Substitutions in an antibody Fv designed against phosphoglycolate phosphatase

The target is a bacterial phosphoglycolate phosphatase: MLKNILFDFDGVILDSMPIRDFGFREIFKKFPQEQVEKLIEFHRKNGGLSRFVKIKYFFEEIRGEKISEEKILEIANTFSQIMKNELANKKYLIGQTLEFLKESNHNLHIVSGSEEKELQFLCEQLEISHLFISIHGSPTPKGKLVAELIEKQKYKKAETILIGDSINDYEASFENGIEFYGYNNSELQKFKYLTSFDPIWKLS

The starting Fv, with VH and VL each numbered sequentially: VH: QVQLVQSGAEVKKPGSSVKVSCKASGGILGAYAIGWVRQAPGQGLEWMGVIYPIFGMADYPQRFQGRVTITADESTATAYMELRSLRSDDTAVYYCARGSLYDYGPYQYDYWGQGTLVTVSS VL: DIQMTQSPSSLSASVGDRVTITCRASDMDDYYYNWYQHKPGEAPKLLIYSTDYLETGVPSRFSGSGSGTDFTLTINNLQPEDFATYYCQQQGYLHSSFGGGTKVEIK

Computed backbone of the complex, before any changes:
């Protein structure tokens, strides 16, 4: 009997891909458009990879330039600032996920690769924090977040699932011996996969 | 469980090369940075470099430039470290380690291989 | 490249003691500062990541702290299994650097 559900945030609760596309286009708007489009293509294929890896890719792979640690940090901070205003818009909440969260009596948690304090603040701004028992993010890696949560809450692995939109979510599930369900990413259809939350209700 | 399994111990002559393998038991390498660290007898840990398998890029500290090549094969989920022009002071235990590329900031090496002893005797 | 200066190089302590190990980075940026335990015949083990986050399965008697360029690992209530060498590490986005190590010997 399913009791506990761990959610990824990006692509599961908030449809953040269009917002992140905007962020990358904005910070790199002074560069040739064809180079920026190559970055957007890489970003869309690799939605779960950190923005630091994507910035490194833009300069070192697309532009053929070395980039310093300090410059990566500066650009990443600018990206985050641009994103802040756009991410706090309720129109990007994924409607069917939100409906499930509001109706569920499961133990609900967020485990995300996003920076934890920024994520918690964002969830307050989106007025969804109250739906979750706890909200967890980086710098703790997702697999460790899951492990620590299960241990702290004394959850049974057989009663716990992780719903995510990236391979990183699958790996966190695998490391912890809990069931994974893919969502909102056709690349994950080779795993157990949700197009709606009806199957989750049947597990309850 | 995630495991990094390294190839076995090797004995080498000065001037030769060694190639150590590091296989991820989960079958997935592209989500991680794979770093290489060694420890010579009586010495501390020494970072040798890193590879980002998702685009095949490697970075090395200055002291290993030209002697170390780090590669990865996604199809076998295996990373490799080759150290050339071996000297007796390259005798060490060589470790691979991984860090997630999905984190907000820099990563940490959370899982390590068991180590590979390379002995270089003249 | 960043240099990590770790002190002391060794120390001896009794079971139950509190020990403190320090590291200083040669440069300051938004890097991760991690601590590892290394015992003979074993792979290094992550203890603390990002200055003060405790790795899963690590006893709560271990803690990290620091800011700027100065970082500290503290072991409260030292146990016999804590005999090991401890390393700090600065992890950047491109490169990594380890401190020289601190050998902790239990009397």
């Amino acid at each position: 009997m399913l009791k506990n559900i761990l959610f990824d945030f990006d692509g599961v609760i908030l449809d953040s891909m269009p917002i992140r596309d905007f962020g990358f286009r904005e910070i790199f708007k002074k560069f040739p458009q064809e180079q920026v489009e190559k970055l957007i293509e890489f970003h869309r294929k690799n939605g779960g990879l950190s923005r630091f890896v994507k910035i490194k890719y833009f300069f070192e792979e697309i532009r053929g330039e070395k980039i310093s640690e300090e410059k990566i940090l500066e650009i990443a901070n600018t990206f985050s600032q641009i994103m802040k205003n756009e991410l706090a818009n309720k129109k990007y909440l994924i409607g069917q996920t939100l409906e499930f969260l509001k109706e569920s009596n499961h133990n609900l948690h967020i485990v995300s690769g996003s920076e934890e304090k920024e994520l918690q603040f964002l969830c307050e701004q989106l007025e969804i924090s109250h739906l979750f028992i706890s909200i967890h993010g980086s710098p703790t890696p997702k697999g460790k977040l899951v492990a620590e949560l299960i241990e702290k809450q004394k959850y049974k692995k057989a009663e716990t699932i992780l719903i995510g939109d990236s391979i990183n979510d699958y790996e966190a599930s695998f490391e912890n011996g809990i069931e994974f369900y893919g969502y909102n990413n056709s690349e994950l259809q080779k795993f157990k996969y949700l197009t709606s939350f009806d199957p989750i209700w049947k597990l309850s | 469980q995630v495991q990094l399994v390294q190839s076995g111990a090797e004995v080498k002559k000065p001037g030769s090369s060694v190639k150590v393998s590091c296989k991820a038991s989960g079958g997935i390498l592209g989500a991680y940075a794979i770093g290489w660290v060694r420890q010579a007898p009586g010495q501390g840990l020494e970072w040798m470099g890193v590879i980002y398998p998702i685009f095949g890029m490697a970075d090395y500290p200055q002291r290993f430039q030209g002697r170390v090549t780090i590669t990865a094969d996604e199809s076998t989920a295996t990373a490799y470290m080759e150290l050339r022009s071996l000297r007796s002071d390259d005798t060490a235990v060589y470790y691979c380690a991984r860090g997630s590329l999905y984190d907000y900031g820099p990563y940490q090496y959370d899982y390590w291989g068991q180590g590979t002893l390379v002995t270089v005797s003249s | 490249d960043i240099q990590m200066t770790q002190s002391p190089s060794s120390l001896s302590a009794s079971v139950g003691d509190r020990v403190t190990i320090t590291c200083r980075a040669s440069d300051m940026d938004d890097y991760y500062y991690n601590w590892y335990q290394h015992k003979p015949g074993e792979a290094p083990k992550l203890l603390i990541y990002s200055t003060d986050y405790l790795e899963t399965g690590v006893p709560s008697r271990f803690s990290g702290s620091g800011s700027g360029t100065d970082f500290t690992l503290t072991i409260n209530n030292l146990q016999p299994e804590d005999f090991a060498t401890y390393y700090c590490q600065q992890q950047g986005y491109l490169h990594s650097s380890f401190g020289g190590g601190t050998k902790v010997e239990i009397k």

All structures and outcomes here are computed predictions, and none has been tested by experiment.

What happens to the interaction with histidine in place of VH Tyr111, in CDR-H3, and threonine in place of VL Tyr53, in CDR-L2?

Result: It is predicted to loosen greatly, so the starting design stays. VL Tyr53 rests against target Pro139, while VH Tyr111 only grazes target Lys144. The variant cannot be placed reliably on the target. Losing a ring against proline may matter, but the two substitutions cannot be judged separately.

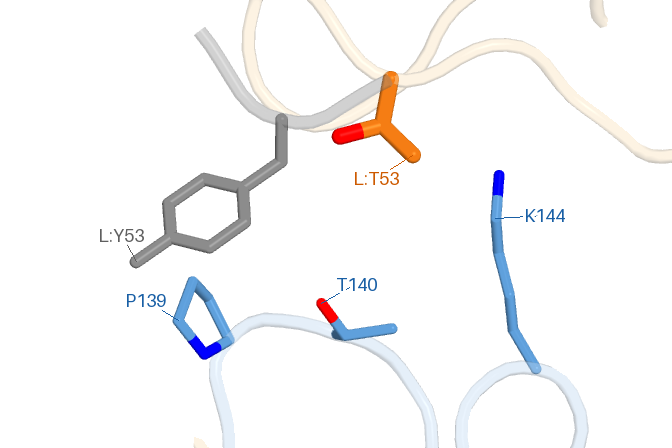
Threonine (orange) in place of VL Tyr53 (gray), with target Pro139, Thr140 and Lys144 (blue). Here and below, any dashes link polar atoms that lie close in one sampled model; a bond that most other predictions lack is treated as absent in the text.

Will the target be bound less tightly with tyrosine in place of VL His95, in CDR-L3?

Result: No, the prediction is tighter binding, and this becomes the best design so far. The histidine makes a backbone hydrogen bond with target Glu69, whereas the tyrosine packs against that residue. Its larger ring may offer more contact surface.

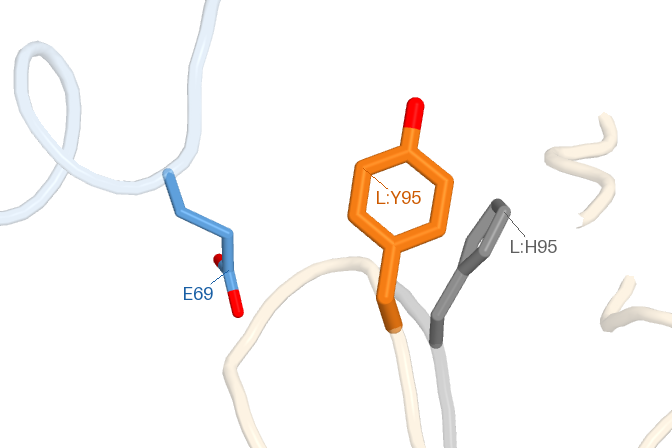
Tyrosine in place of VL His95, beside target Glu69.

Would arginine in place of VH Gly30 and glycine in place of VH Ala31, both in CDR-H1, hurt the binder's grip?

Result: No, the predicted grip improves greatly, and both are carried forward. VH Arg30 brushes target Asn46 where glycine had no stable partner, and position 31 shifts its faint contact from target Glu171 to Leu49. Elsewhere, VH Ile28 settles against target Glu171, and VH Tyr104 gains hydrogen bonds to target Ser80 and Gly113. The pair may help indirectly, by changing how the loops sit.

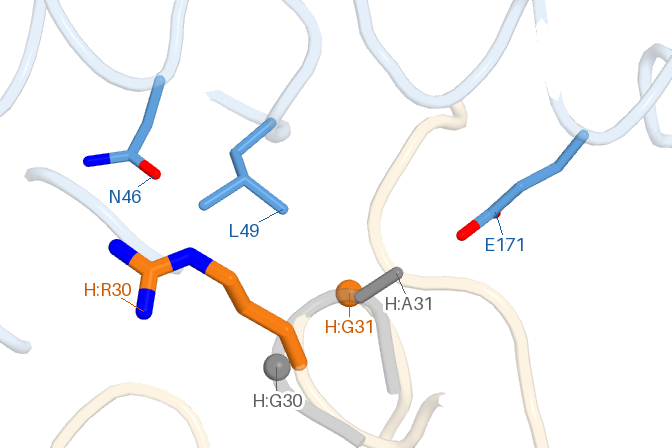
Arginine and glycine in place of VH Gly30 and Ala31, with target Asn46, Leu49 and Glu171.

With arginine in place of VL Tyr93, in CDR-L3, does the binder still hold on as well?

Result: No, it is predicted to hold far less well, so tyrosine stays. The ring lies against target Phe52, Ile72 and Leu73. Arginine keeps only Phe52 of these, plus the backbone hydrogen bond to target Glu69, and VH Tyr104 loses bonds to target Arg51 and Ser80. A long, charged side chain probably suits this hydrophobic patch poorly.

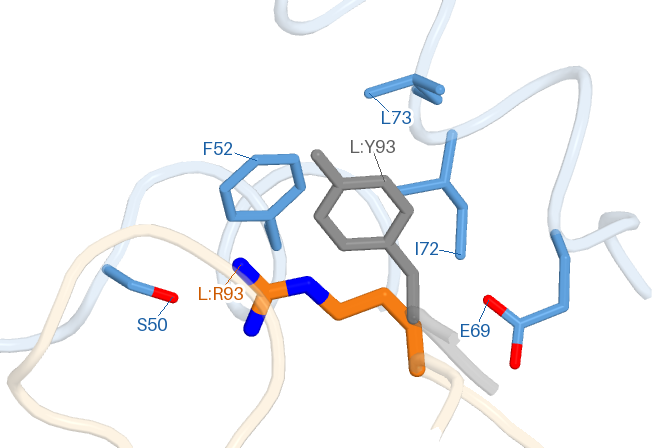
Arginine in place of VL Tyr93, with target Phe52, Glu69, Ile72 and Leu73.

What does serine in place of VH Arg30 do to the interaction?

Result: It loosens the modelled interaction and is dropped. The short serine gives up the light touch on target Asn46, and farther away VH Asp110 loses its salt bridge to target Lys144. Arginine thus seems to contribute more than its own slight contact would suggest.

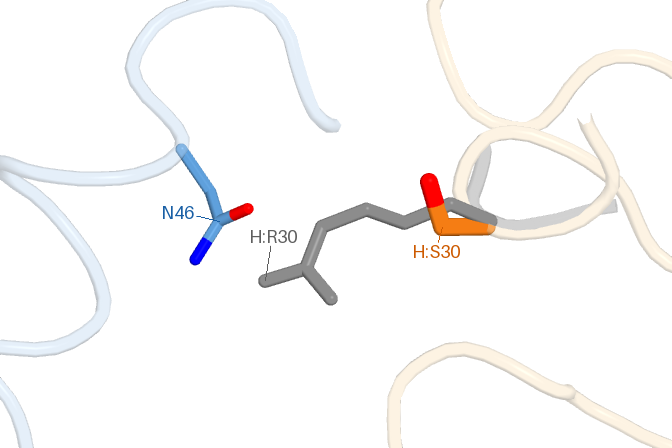
Serine in place of VH Arg30, with target Asn46.

Will the target be bound less tightly with threonine in place of VH Ile28, in CDR-H1, and phenylalanine in place of VH Tyr104, in CDR-H3?

Result: No, predicted binding is about equal, and neither is adopted. Threonine only skims target Glu171, where isoleucine packed. Phenylalanine lacks the hydroxyl that bonded to target Arg51 and Ser80, but keeps the backbone hydrogen bonds and the packing against target Arg51 and Glu115, adding Ser114. The hydroxyl appears dispensable in this pairing.

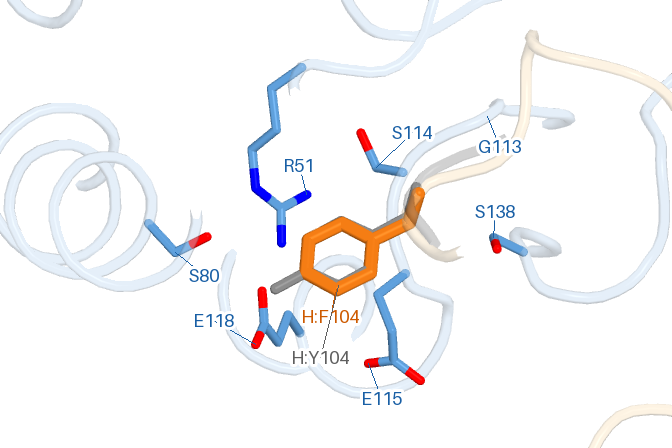
Phenylalanine in place of VH Tyr104, with target Arg51, Ser80, Ser114 and Glu115.

Would glutamine in place of VH Arg30 hurt the grip?

Result: Yes, it is expected to weaken binding, so arginine stays. Glutamine makes no lasting contact with the target, and VH Asp59 loses its salt bridge to target Lys66. Since a short and a longer neutral side chain both fall behind, arginine's charge or extra reach may be what counts.

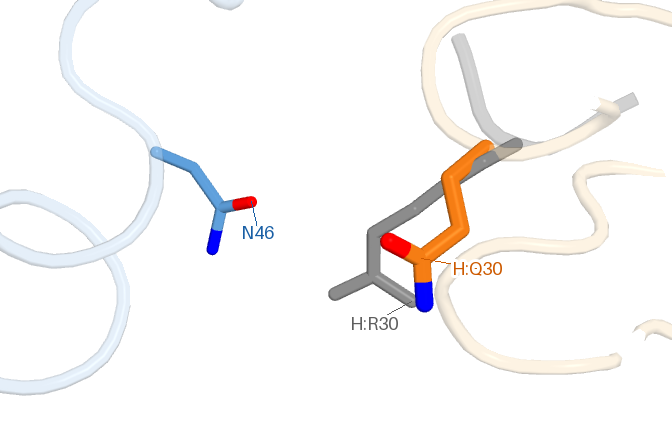
Glutamine in place of VH Arg30, with target Asn46.

Does the variant with alanine in place of VL Tyr93 hold onto the target as well as before?

Result: Yes, about as well by prediction, though it is not adopted. Alanine loses target Leu73 but retains Phe52, Ile72 and the backbone bond to Glu69. Neighbours seem to compensate, with VH Pro106 meeting target Phe52 and VL Tyr31 covering target Leu73. Arginine's penalty here therefore probably reflects what it introduces more than the missing ring.

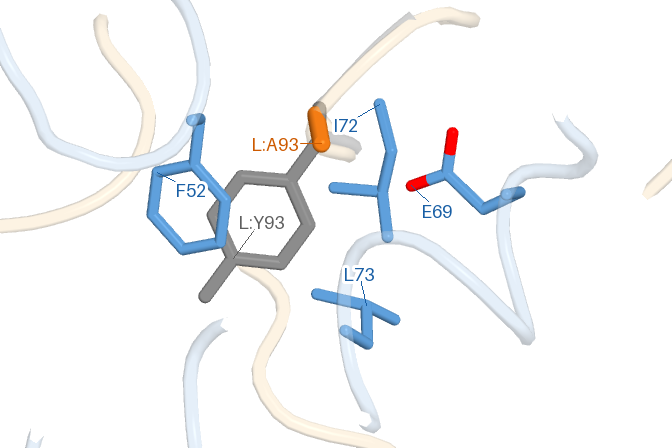
Alanine in place of VL Tyr93, with target Phe52, Glu69, Ile72 and Leu73.

What do glutamate in place of VH Asp59, in CDR-H2, and aspartate in place of VH Leu101, in CDR-H3, do to the interaction?

Result: They loosen it sharply in the prediction, and both are dropped. VH Asp59 forms salt bridges with target Lys56 and Lys66, close to Glu60. VH Leu101 packs against target Val53 and pairs its backbone with that of target Ser50. No dependable arrangement emerges for the variant. A carboxylate against valine could be costly, as could a longer acid near target Glu60.

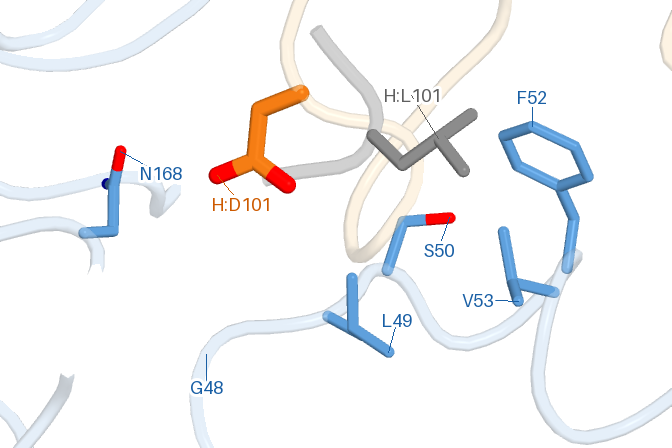
Aspartate in place of VH Leu101, overlaid on the earlier design's pose, with target Leu49, Ser50 and Val53.

Will the target be bound less tightly with arginine in place of VH Met57, in CDR-H2, and tryptophan in place of VL Ser50, in CDR-L2?

Result: Yes, computed binding is far weaker, and neither is kept. Arginine forms salt bridges with target Glu60 and Glu61, where methionine simply packed, and tryptophan meets target Pro139 as serine did. Yet VH Asp59 loses target Lys66, and VH Tyr104 loses bonds to target Arg51 and Ser80. Either larger residue might shift the fit, outweighing the new salt bridges.

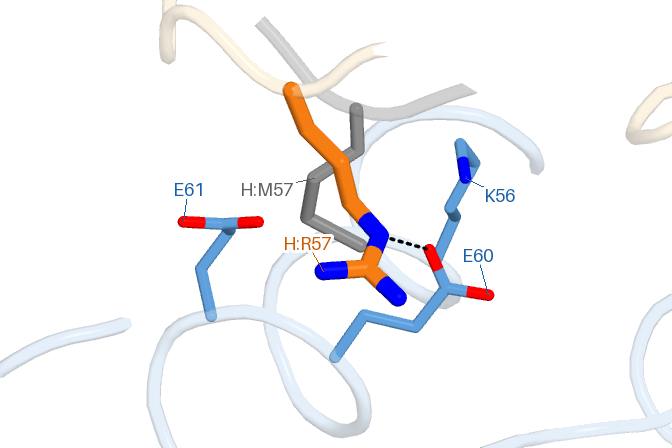
Arginine in place of VH Met57, with target Lys56, Glu60 and Glu61.

Would threonine in place of VL Tyr49, a framework residue, hurt the grip?

Result: Yes, predicted binding weakens greatly, so tyrosine stays. It lies against target Pro139 and Thr140 and hydrogen bonds to the latter, whereas threonine finds no stable contact. Threonine also has a hydroxyl, but is presumably too short to bring it to this target loop.

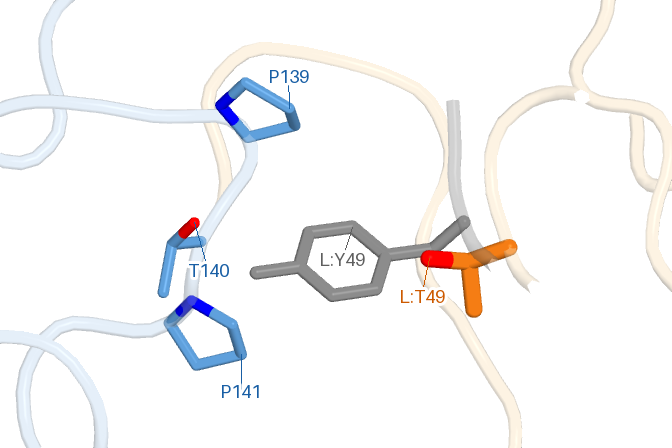
Threonine in place of VL Tyr49, with target Pro139, Thr140 and Pro141.

With lysine in place of VH Arg98, at the base of CDR-H3, does the binder hold on as well?

Result: No, it is predicted to hold less well, and lysine is dropped. Arginine's marginal contact with target Glu175 disappears, and VH Ile28 and Tyr32 both lose target Glu171. The charge is unchanged, so arginine's broad guanidinium group may help position neighbouring CDR-H1.

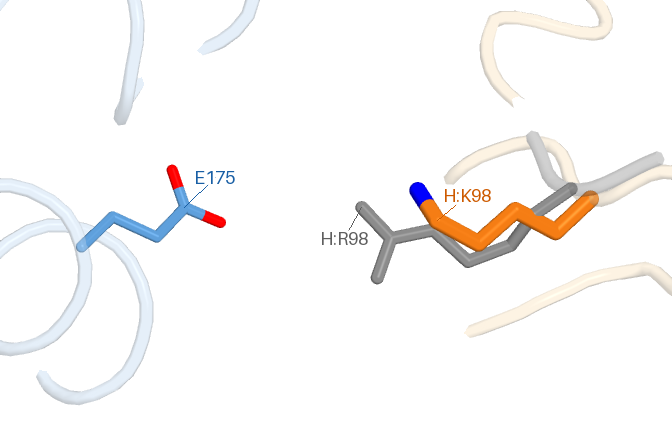
Lysine in place of VH Arg98, with target Glu175.

What happens to the interaction with aspartate in place of VH Tyr32, in CDR-H1, and valine in place of VL Tyr93?

Result: The modelled interaction becomes much looser, and neither is kept. Aspartate loses the tyrosine's hydrogen bond to target Glu171 and may be repelled by that acid. Valine retains target Phe52, Ile72 and Glu69, trading Leu73 for Lys56. Alanine's tolerance at VL position 93 points suspicion at the aspartate, but neither substitution is tested alone.

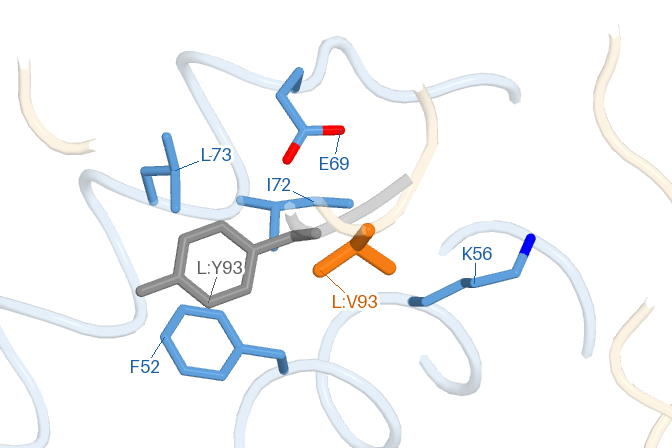
Valine in place of VL Tyr93, with target Phe52, Lys56, Glu69, Ile72 and Leu73.

Will the target be bound less tightly with threonine in place of VH Asp103, in CDR-H3?

Result: No, more tightly by prediction, making this the best design so far. Aspartate hovers near target Ser50, Gly113 and the stretch from Ser138 to Pro141 without engaging them firmly. Threonine packs against target Pro141, while VH Leu101 gains target Leu49 and VH Tyr104 gains target Phe52, although some other contacts lapse. A neutral residue with a methyl group probably suits these uncharged surroundings better.

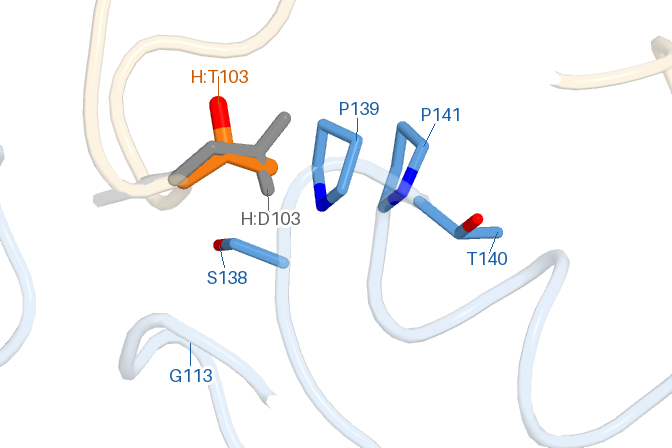
Threonine in place of VH Asp103, with target Gly113 and Ser138 through Pro141.

Would glycine in place of VL Asp30, in CDR-L1, hurt the grip?

Result: No, binding is expected to hold steady, and the design is left unchanged. Both residues merely graze target Leu73, which suggests that the aspartate side chain adds little.

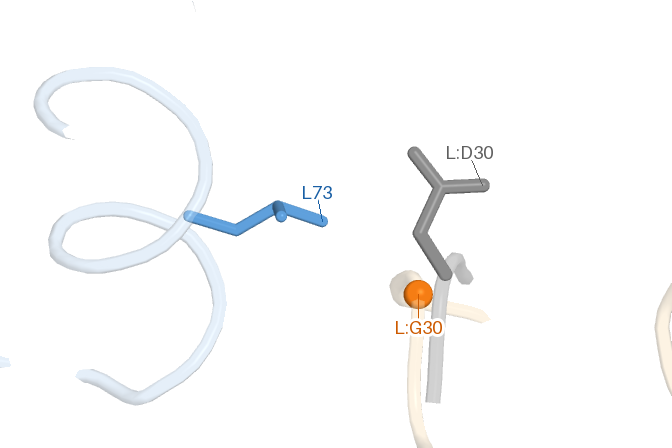
Glycine in place of VL Asp30, with target Leu73.

Does the variant with glutamine in place of VH Tyr102, in CDR-H3, still hold on as well?

Result: No, its predicted hold is weaker, so tyrosine stays. Both residues pack against target Gly48 and Asn168, so the local contacts do not explain the difference. Hydrogen bonds from VH Tyr32 to target Glu171 and from VL Tyr95 to target Glu69 vanish, hinting that the rigid ring steadies the wider fit.

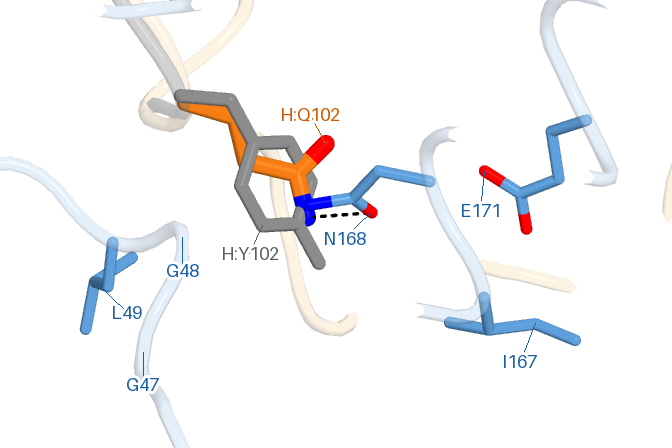
Glutamine in place of VH Tyr102, with target Gly48, Leu49, Asn168 and Glu171.

What do threonine in place of VH Met57 and aspartate in place of VH Tyr104 do to the interaction?

Result: Nothing notable; the predicted interaction holds, and neither is adopted. Threonine keeps only faint contact with target Lys56, Glu60 and Glu61. Aspartate loses target Phe52 and Ser80 and sits near the like charge of Glu118, but forms a salt bridge with target Arg51 and a hydrogen bond to the Glu115 backbone. Its backbone bonds to target Gly113 and Ser138 persist. Gains and losses may cancel.

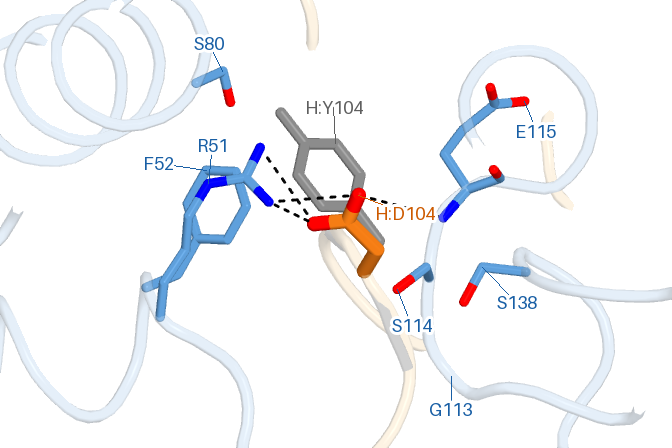
Aspartate in place of VH Tyr104, with target Arg51, Gly113, Glu115 and Ser138.

The best design overall carries VH Arg30, Gly31 and Thr103 with VL Tyr95. Its interface is confidently modelled, and it is predicted to bind far better than the start: VH: QVQLVQSGAEVKKPGSSVKVSCKASGGILRGYAIGWVRQAPGQGLEWMGVIYPIFGMADYPQRFQGRVTITADESTATAYMELRSLRSDDTAVYYCARGSLYTYGPYQYDYWGQGTLVTVSS VL: DIQMTQSPSSLSASVGDRVTITCRASDMDDYYYNWYQHKPGEAPKLLIYSTDYLETGVPSRFSGSGSGTDFTLTINNLQPEDFATYYCQQQGYLYSSFGGGTKVEIK

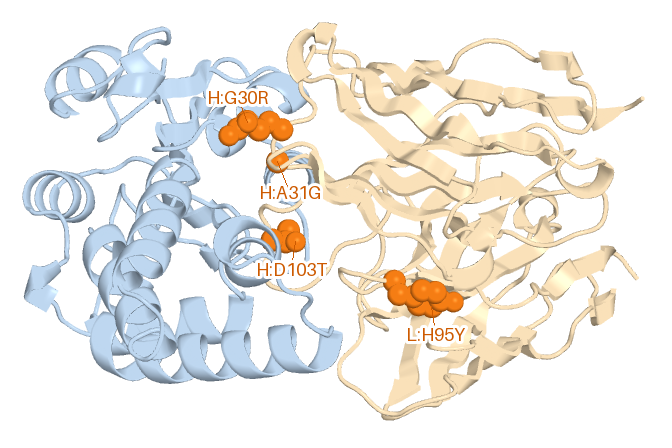
The final complex, with the target pale blue, the binder pale orange and the changed side chains as orange spheres.

What, then, does this target want from a binder? The predictions favor a CDR-H3 with hydrophobic VH Leu101 against target Leu49 and Val53, aromatic VH Tyr102 against target Gly48 and Asn168, and neutral VH Thr103 against target Pro141. VH position 104 keeps its backbone bonds to target Gly113 and Ser138 with tyrosine, phenylalanine or aspartate, though the last two are seen only in paired substitutions.

Around this core, they favor tyrosines at VL 49 for target Pro139 and Thr140, at VL 95 for target Glu69, and probably at VH 32 for target Glu171. Arginine is preferred at VH 30 and 98 despite little direct contact, and VL 93 accepts tyrosine or alanine beside target Phe52.

They argue against arginine at VL 93, shortening VL Tyr49 and replacing the ring of VH Tyr102 with glutamine. Less certainly, because the substitutions come in pairs, they discourage acids at VH 32 and 101 and added bulk at VH 57 together with VL 50.